# Edits to an antibody Fv directed at a KTSC domain

The target, a KTSC domain-containing protein from Loccivirinae, presents a chemically mixed site. Aromatic and aliphatic side chains lie among acidic and basic ones on its strands and loops, so a binder must cover nonpolar surface while finding partners for the charges and backbone groups it buries. The structures and outcomes described here are a model's predictions, plausible but untested by experiment.

Target sequence: MVAIGERWKFDSAQVDFTIVSLDEEWAYYRMNWNEVQRQSWLNNPVTEYYIDGYGGSYAKTRYHDPDQICKVRLSSFENGNVVRSE

Starting Fv: VH: QVQLVQSGAEVKKPGASVKVSCKASGYTFTDDGISWVRQAPGQGIEWMGWIDADDDRTNYAQKVQGRVTMTTDRSTSTAYMDLRSLRSDDTAVYYCARDEFIETFFHIIFTAMAVWGQGTTVTVSS VL: DVVMTQSPLSLPVTLGQPASISCRSSQSVVNSYGDNDLNWFQQRPGQSPRRLIYKASNRSSGVPDRFSGSGSGTDFTLKISRVEAEDVGFYYCMQFSKSPATFGGGTKVEIK

Structure prediction before any mutation:
């Protein structure tokens, strides 16, 4: 069971995150960036993602705040996509 | 409170055009896309196409290609579907639906048709 | 176009009993990232469709836990563990891996 305040990470990731809230579908979290990583995001906040849908592949550009609240499916904690951080 | 509110019912003659609006609220309109689908009386659901509100890129179903135009007005968070050269078999309830892009810090997940509008009845009869 | 075949077309069920709906696609609906681009929708009488399940197995927000989705590739199942009166209506699967997105023909769930 995932709970507020717990630390988790995406499998194979080097940086963990902290659960800040939950609902029936989502865990809401903030990344635990160190200061060097945080400054790197502040200096270059732009990320380009590639996604599939409706028979196409699309580039999406997003601007990231290293302190932003993100969300991940609760099912990701059950299927091993998200693991506890030691 | 994501909500899609569509324009009212339309009655049209064959050969006319119809433009249905879909006003979005409760999310950042330009982050996501809008699909348009229709459902003829007593029939299943047919996808007509979608528009990405981020860059106005469209992809239309081949069956309606050449007769449909999908647009957005970002200042009013409104999507539009314009269907031309109407035929009696275009009689249907038309829906808009939010094509949601969910971002994690590492990737974006596409979750099609997360929220639907209330529907707009378009009747084409002579 | 990817053909989506649902079975059964009509599903009379007793209140409180389980229900199961099958959806089969004519082509794989797995995208280049390994996700099953398959959603389930509910349409209650007189209402617009409501998404129940996305990407084969993920419940949408506000959907009761009696609804679950499973399957991969070309074969998918929606289950209702205990049917309630409010579950009456049509259920549709949809693939969105290929253009056009295509829906199954629907399954009518009704209380017998």
């Amino acid at each position: 069971m995932v709970a507020i305040g717990e630390r988790w990470k995406f499998d194979s990731a080097q940086v963990d995150f902290t659960i800040v809230s939950l609902d029936e579908e989502w865990a809401y979290y903030r990344m635990n960036w160190n200061e060097v990583q945080r400054q790197s995001w502040l200096n270059n906040p732009v990320t380009e993602y590639y996604i599939d849908g409706y028979g196409g592949s699309y580039a999406k550009t997003r601007y990231h705040d290293p302190d932003q609240i993100c969300k991940v499916r609760l099912s990701s904690f059950e299927n091993g996509n998200v693991v506890r951080s030691e | 409170q994501v909500q899609l509110v569509q324009s009212g019912a339309e009655v049209k003659k064959p050969g006319a055009s119809v433009k249905v609006s879909c006003k979005a609220s409760g999310y950042t309109f330009t982050d996501d896309g809008i699909s348009w689908v229709r459902q003829a009386p007593g029939q299943g659901i047919e996808w007509m196409g979608w528009i990405d509100a981020d860059d106005d890129r469209t992809n239309y179903a081949q069956k309606v290609q050449g007769r449909v135009t999908m647009t957005t007005d970002r200042s009013t968070s409104t999507a539009y579907m314009d269907l031309r050269s109407l035929r009696s078999d275009d009689t249907a309830v038309y829906y808009c639906a939010r094509d949601e892009f969910i971002e994690t810090f590492f990737h974006i997940i596409f979750t099609a048709m997360a929220v639907w509008g209330q529907g707009t009845t378009v009747t084409v009869s002579s | 176009d990817v053909v989506m075949t649902q079975s059964p077309l009509s599903l009379p069920v007793t209140l409180g009993q389980p229900a199961s709906i099958s959806c089969r696609s004519s082509q794989s609906v797995v995208n280049s990232y390994g996700d099953n681009d398959l959603n389930w929708f509910q349409q209650r009488p007189g209402q617009s469709p409501r998404r129940l399940i996305y990407k084969a197995s993920n419940r949408s927000s506000g959907v009761p836990d009696r609804f679950s989705g499973s399957g991969s590739g070309t074969d998918f199942t929606l289950k209702i563990s205990r049917v309630e009166a409010e579950d009456v209506g049509f259920y549709y699967c949809m693939q969105f891996s290929k253009s056009p997105a295509t829906f199954g023909g629907g399954t009518k769930v009704e209380i017998k």

Numbering runs sequentially along each chain, rather than following an antibody scheme. Each mutant is made from, and compared with, the baseline, meaning the best design up to that point.

## 1. Heavy F110Y and light S97T

Heavy F110Y in CDR-H3, paired with light S97T in CDR-L3, is predicted to bind more weakly. In the baseline, heavy F110 rests against target G53 and Y54, and light S97 shares a backbone hydrogen bond with target G55. An added hydroxyl or methyl could crowd this loop, but the mutant has no reliable placement, so the cause is unresolved.

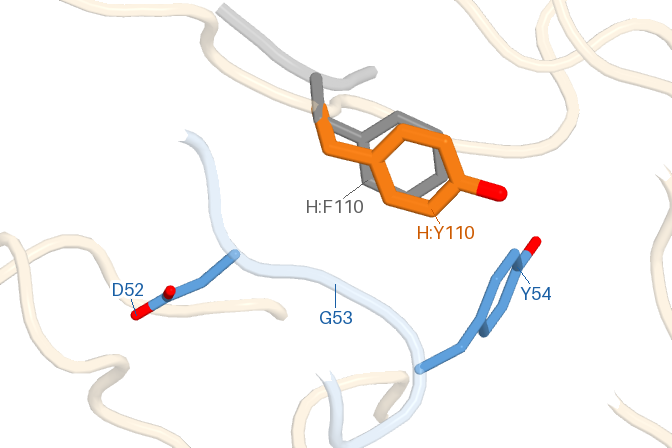
Heavy F110Y, overlaid on the earlier pose near target D52, G53 and Y54, with the old side chain gray, the new one orange and target residues blue. Here and below, any dashes link polar atoms that lie close in one sampled model; a bond that most other predictions lack is treated as absent in the text.

## 2. Heavy F101P and light Y33F

With heavy F101P in CDR-H3 and light Y33F in CDR-L1, the design ranks far lower. Heavy F101 covers target I51 and K60, while light Y33 lies along target Y50, I51 and D52 and hydrogen-bonds to the Y50 backbone. Proline removes a ring and constrains the loop, and phenylalanine lacks the bonding hydroxyl. Either could matter, as the model cannot settle on a complex.

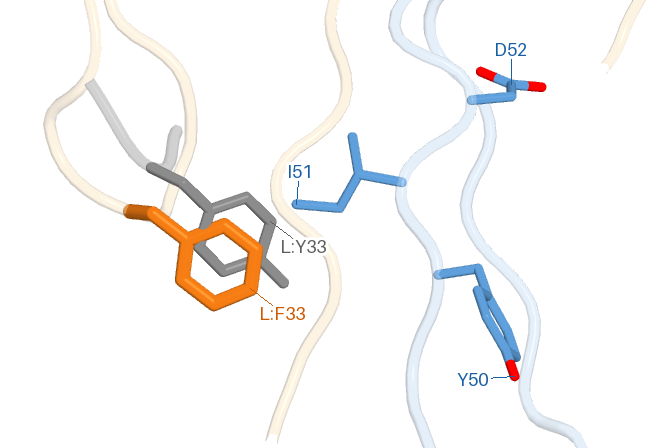
Light Y33F beside target Y50, I51 and D52.

## 3. Heavy F110Y and A112K

The CDR-H3 pair heavy F110Y and A112K underperforms in silico. Heavy A112 only grazes target Y54, whereas lysine contacts target D52 and Y54 and hydrogen-bonds to the D52 backbone. However, heavy Y110 gives up the phenylalanine's contacts with target G53 and Y54. The pose shifts, breaking bonds to target R62 and bringing light D37 near the like-charged target D52. These costs seem to outweigh the new contacts.

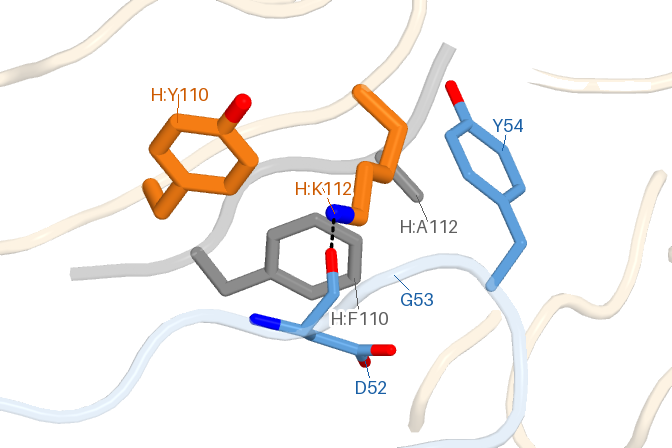
Heavy F110Y and A112K near target D52, G53 and Y54.

## 4. Heavy F105N and F106T, light N31D and R59Y

Predicted affinity decreases with heavy F105N and F106T in CDR-H3, light N31D in CDR-L1 and light R59Y in CDR-L2. The two phenylalanines cover a largely nonpolar patch including target F10, M31, W33 and W41, which small polar residues would probably fill poorly. Light N31D puts an acid where asparagine meets target D52, while light R59 only skims target E25. No dependable pose emerges to separate these effects.

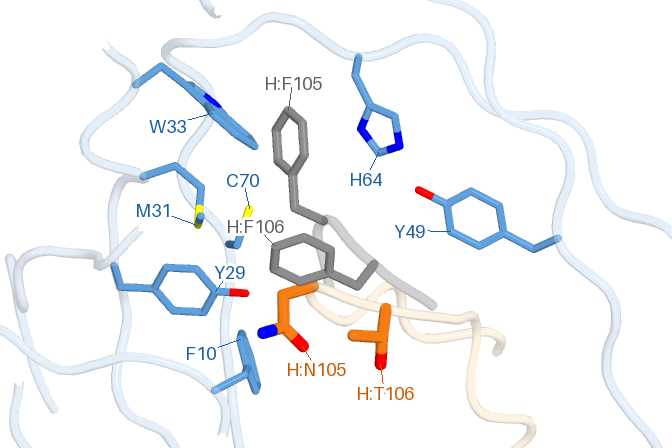
Heavy F105N and F106T, overlaid on the earlier pose near target F10, M31, W33 and H64.

## 5. Heavy S35M

Heavy S35M, in CDR-H1, is expected to hurt badly. The serine hydrogen-bonds to target Y54, which is also surrounded by heavy W47, W50, D99 and M113. The mutant's placement is uncertain, but methionine probably both removes the bond and crowds the tyrosine's pocket.

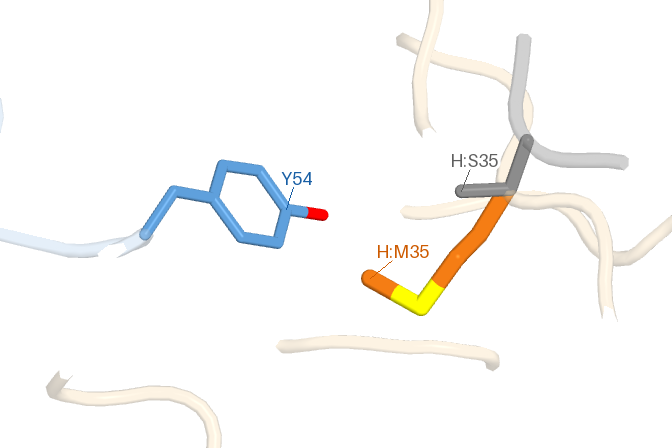
Heavy S35M beside target Y54.

## 6. Heavy D31F, S35D and F101Y, light Y54H

Combining heavy D31F and S35D in CDR-H1, heavy F101Y in CDR-H3 and light Y54H in the framework gives a mutant that ranks lower. The original residues meet target R62, Y54, I51/K60 and R73, respectively. Aspartate at heavy 35 would sit beside the enclosed target Y54, possibly burying a charge, but without a trustworthy structure no single edit can be blamed.

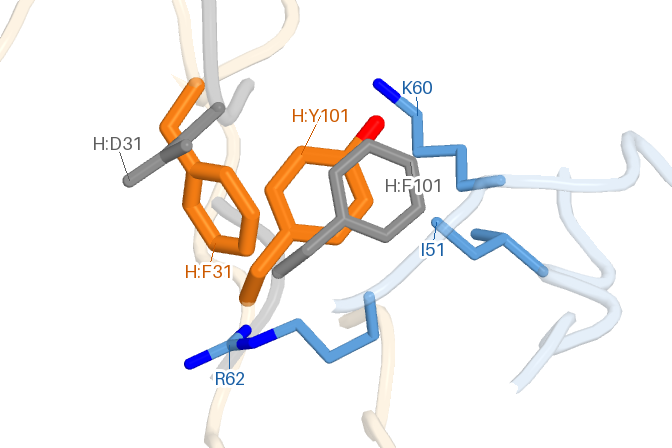
Heavy F101Y and D31F near target I51, K60 and R62.

## 7. Light D37E and S61F

Light D37E in CDR-L1 with light S61F in CDR-L2 is predicted to bind more tightly and becomes the baseline. Light 37, previously without a steady contact, now just reaches target D52 and G53. Light 61 trades hydrogen bonds to target E25 for ring contact with target E24 and E25. Those bonds, perhaps competing with water, appear dispensable, though the contacts do not clearly explain the gain.

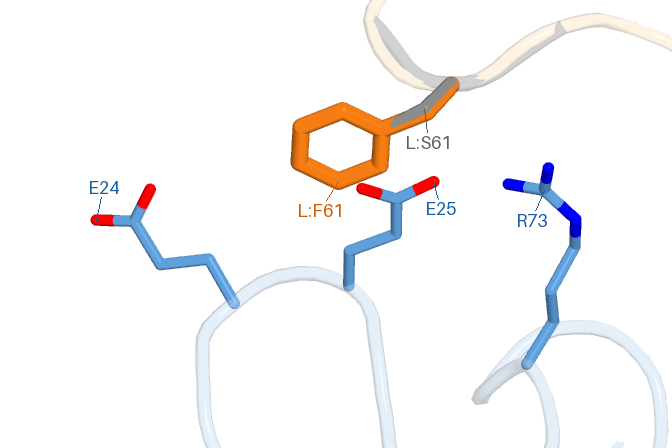
Light S61F near target E24, E25 and R73, with the old binder overlaid on the new pose.

## 8. Heavy F101G, I102T, F106I and F110E

Rewriting CDR-H3 with heavy F101G, I102T, F106I and F110E sharply decreases predicted affinity. Heavy F101 and F110 flank target I51, heavy I102 leans on target W26 and R73, and heavy F106 covers target F10, M31 and W33. The edits strip away much nonpolar surface and add an acid near target D52, which together may explain why no convincing complex forms in the model.

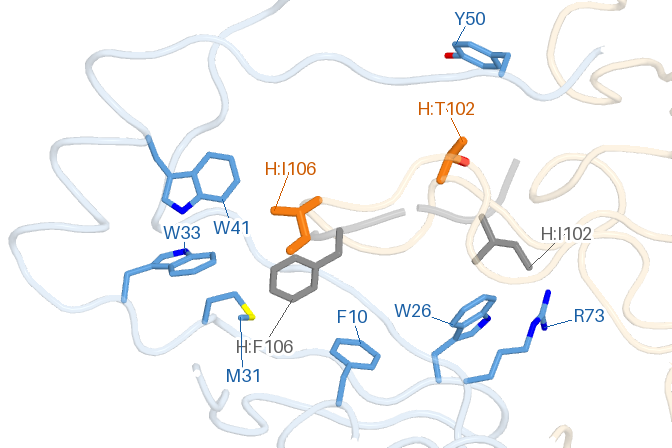
Heavy F106I and I102T near target F10, W26, M31, W33 and R73.

## 9. Heavy E103D and light K98Q

Heavy E103D in CDR-H3 plus light K98Q in CDR-L3 outperforms the baseline in silico, and both edits are carried forward. The shorter acid exchanges a salt bridge with target R62 for a hydrogen bond and close contact with target H64. Next door, heavy T104 gains a backbone hydrogen bond to target Y29. Light 98 stays marginal to target Y54 and G55, so a better-seated CDR-H3 is a plausible, though not isolated, cause.

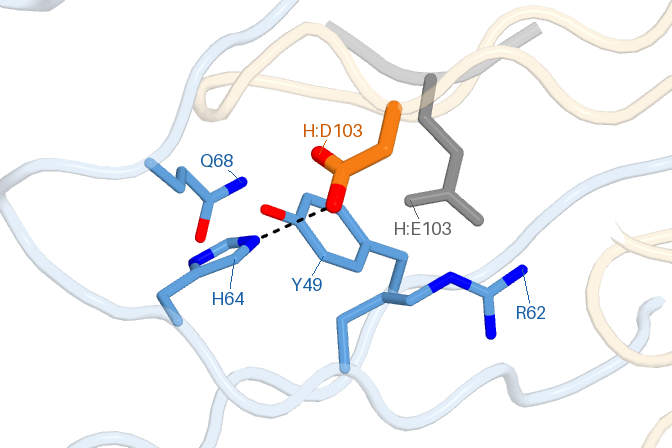
Heavy E103D near target R62 and H64.

## 10. Heavy D103S

Changing the same CDR-H3 position again, heavy D103S is predicted to bind more weakly. Serine hydrogen-bonds to target R62 but leaves target H64, and the backbone bond of heavy T104 moves from target Y29 to Y49. With the preceding mutant, this suggests that a short carboxylate engaging target H64 holds the loop best.

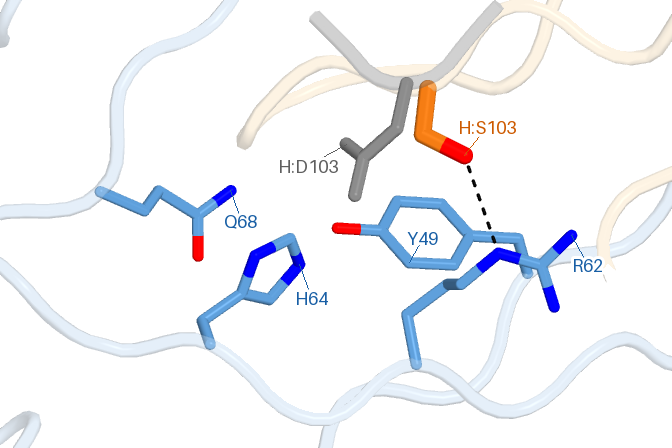
Heavy D103S near target Y49, R62 and H64.

## 11. Heavy T104W and I108W

Two tryptophans in CDR-H3, heavy T104W and I108W, make the design rank much lower. Heavy W104 keeps target F10 and Y29 and adds V72, while heavy W108 meets the same target Y49, I51 and R62 as isoleucine. Elsewhere, heavy H107 loses target F10 and heavy D31 loses its bond to target R62. The contacts hardly account for so large a drop, although the bulky rings may strain the loop.

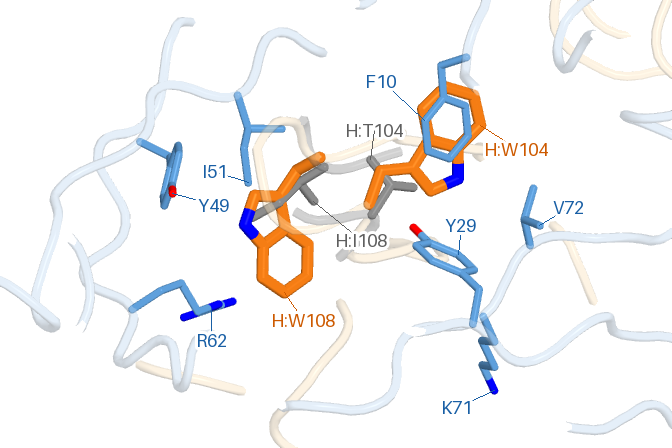
Heavy T104W and I108W near target F10, Y49, I51, R62 and V72.

## 12. Heavy F106M

Predicted affinity increases with heavy F106M in CDR-H3, which joins the baseline. Methionine keeps the phenylalanine's contacts with target F10 and M31 but drops those with target A13 and W33. The gain therefore does not come from new contacts; a flexible, unbranched hydrophobe may simply fit more comfortably.

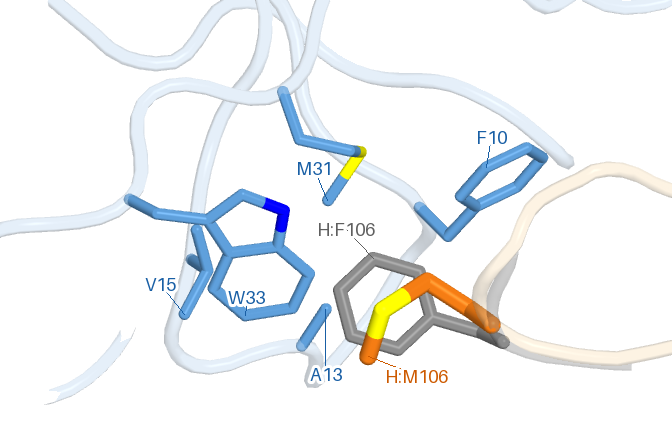
Heavy F106M near target F10, A13, M31 and W33.

## 13. Heavy F105Y

The CDR-H3 edit heavy F105Y underperforms by a wide margin in silico. Tyrosine occupies the same pocket, lined by target M31, W33, W41, H64, P66, Q68 and C70, and adds a hydrogen bond to the target D65 backbone. Meanwhile, heavy D103 loses its bond to target H64, heavy D54 its salt bridge to target R62, and heavy M106 its contact with target F10. Accommodating the hydroxyl apparently costs more than its bond returns.

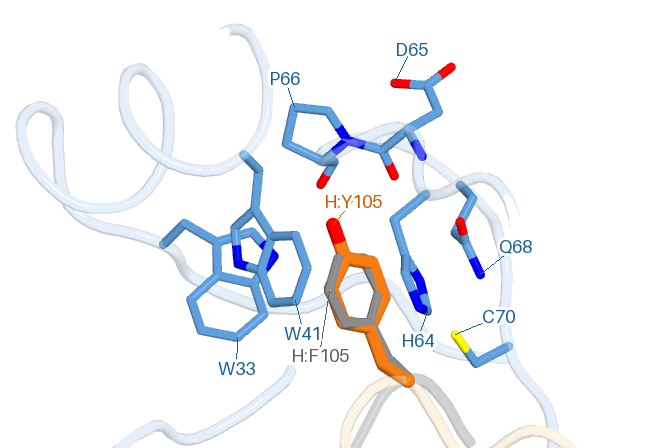
Heavy F105Y among target W33, W41, H64, D65, P66 and C70.

## 14. Heavy E100Y and F105I, light Y33D and Y54L

Heavy E100Y and F105I in CDR-H3, with light Y33D in CDR-L1 and light Y54L in the framework, are predicted to bind far more weakly. The edits remove the acid paired with target R73, the ring filling the target W33/W41 pocket and the tyrosine bonded to target Y50. Light Y54 only brushes target S75. The pose is unresolved, and several losses may contribute.

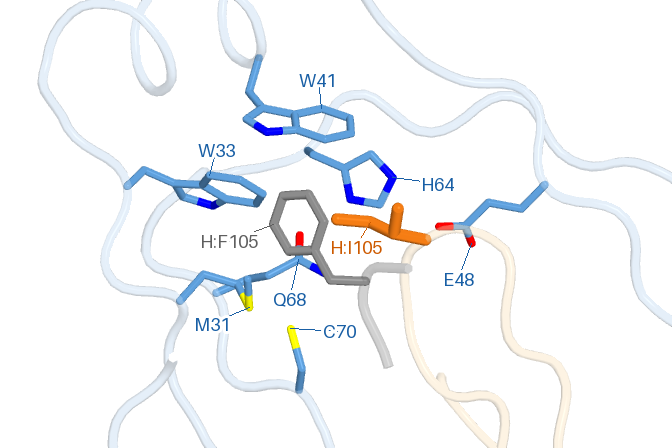
Heavy F105I near target M31, W33, W41 and H64.

## 15. Heavy D54E and H107Y, light F61G and S97L

The mutant carrying heavy D54E in CDR-H2, heavy H107Y in CDR-H3, light F61G in CDR-L2 and light S97L in CDR-L3 ranks higher and replaces the baseline. Heavy E54 preserves the salt bridges to target K60 and R62, heavy Y107 stays against target F10, and light L97 keeps the backbone bond to target G55. Light G61 largely withdraws from target E24 and E25, so the ring there seems unnecessary. Added contacts with target V72, G53 and R73 hint at closer seating, but no edit can be credited alone.

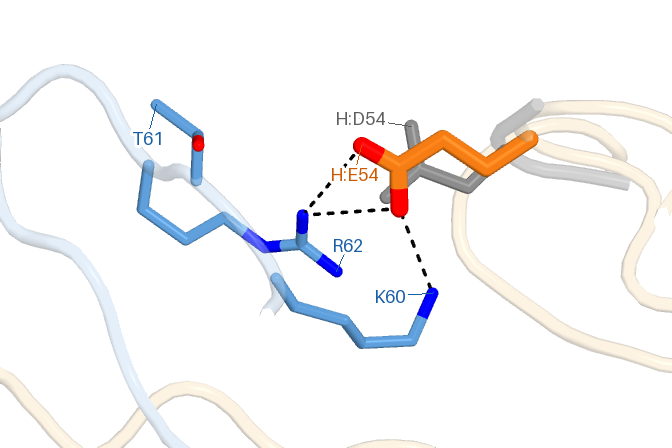
Heavy D54E beside target K60, T61 and R62.

## 16. Heavy F110L and light S60T

Heavy F110L in CDR-H3, together with light S60T in CDR-L2, is expected to hurt. Leucine retains target Y54 but loses I51 and G53, while light 60 goes from no steady contact to grazing target E25. The salt bridge of heavy E100 also switches from target R73 to K71. Leucine probably covers this stretch less fully than a flat ring.

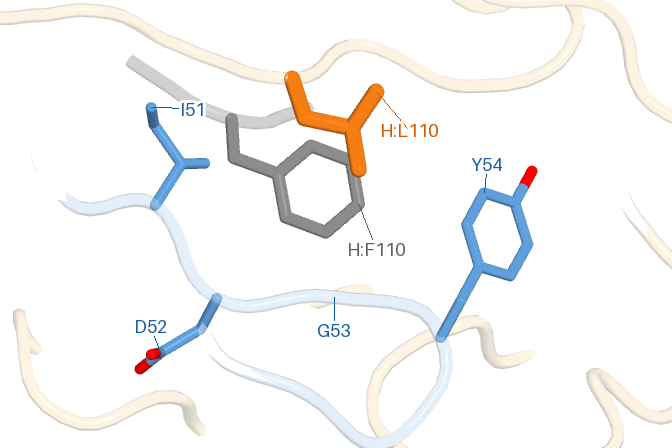
Heavy F110L near target I51, G53 and Y54.

## 17. Heavy I108Y and light E37D

Predicted affinity decreases steeply with heavy I108Y in CDR-H3 and the CDR-L1 reversion light E37D. Tyrosine keeps the isoleucine's contacts with target Y49, I51, K60 and R62 and adds a hydrogen bond to R62. Light 37 loses a faint contact with target G53, and heavy T104 leaves target V72. These small changes explain little. As in mutant 11, an aromatic at heavy 108 may be too bulky, though neither mutant tests it alone.

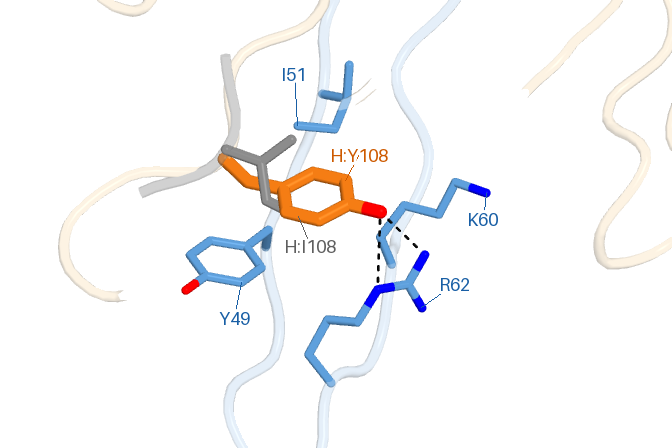
Heavy I108Y among target Y49, I51, K60 and R62.

## What the target favors

The best design is mutant 15, which ranks far above the start and has a confidently predicted interface. It carries heavy D54E, E103D, F106M and H107Y, and light D37E, S61G, S97L and K98Q.

Final Fv: VH: QVQLVQSGAEVKKPGASVKVSCKASGYTFTDDGISWVRQAPGQGIEWMGWIDAEDDRTNYAQKVQGRVTMTTDRSTSTAYMDLRSLRSDDTAVYYCARDEFIDTFMYIIFTAMAVWGQGTTVTVSS VL: DVVMTQSPLSLPVTLGQPASISCRSSQSVVNSYGDNELNWFQQRPGQSPRRLIYKASNRSGGVPDRFSGSGSGTDFTLKISRVEAEDVGFYYCMQFLQSPATFGGGTKVEIK

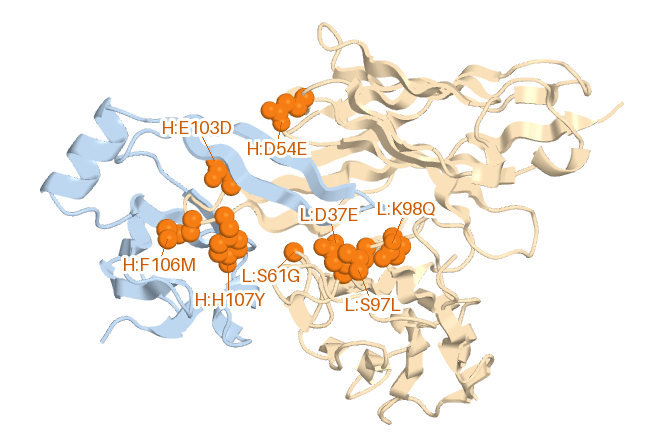
The final complex, with the target pale blue, the binder pale orange and side chains that differ from the start as orange spheres.

The predictions favor a hydrophobic CDR-H3 of closely matched shape. Single edits support phenylalanine at heavy 105 in the target W33/W41 pocket and methionine at heavy 106 against target F10 and M31. Combined edits suggest, less directly, keeping heavy F101, I108 and F110 around target I51. Target Y54 is best received by an aromatic enclosure with a small hydroxyl-bearing residue at heavy 35.

Around these anchors, the modelled interface pairs acids at heavy 52 and 54 with target K60, the latter also with R62, and heavy E100 with target R73. Aspartate is preferred at heavy 103, beside target H64. Light Y33 bonds to the target Y50 backbone, and light 96 and 97 pair with the backbone of target Y54 and G55, while light 61 appears tolerant.

The predictions argue against crowding the pocket for target Y54, replacing the central hydrophobes with polar residues, or enlarging side chains that already fit. An extra hydrogen bond is not expected to help when it displaces neighboring contacts.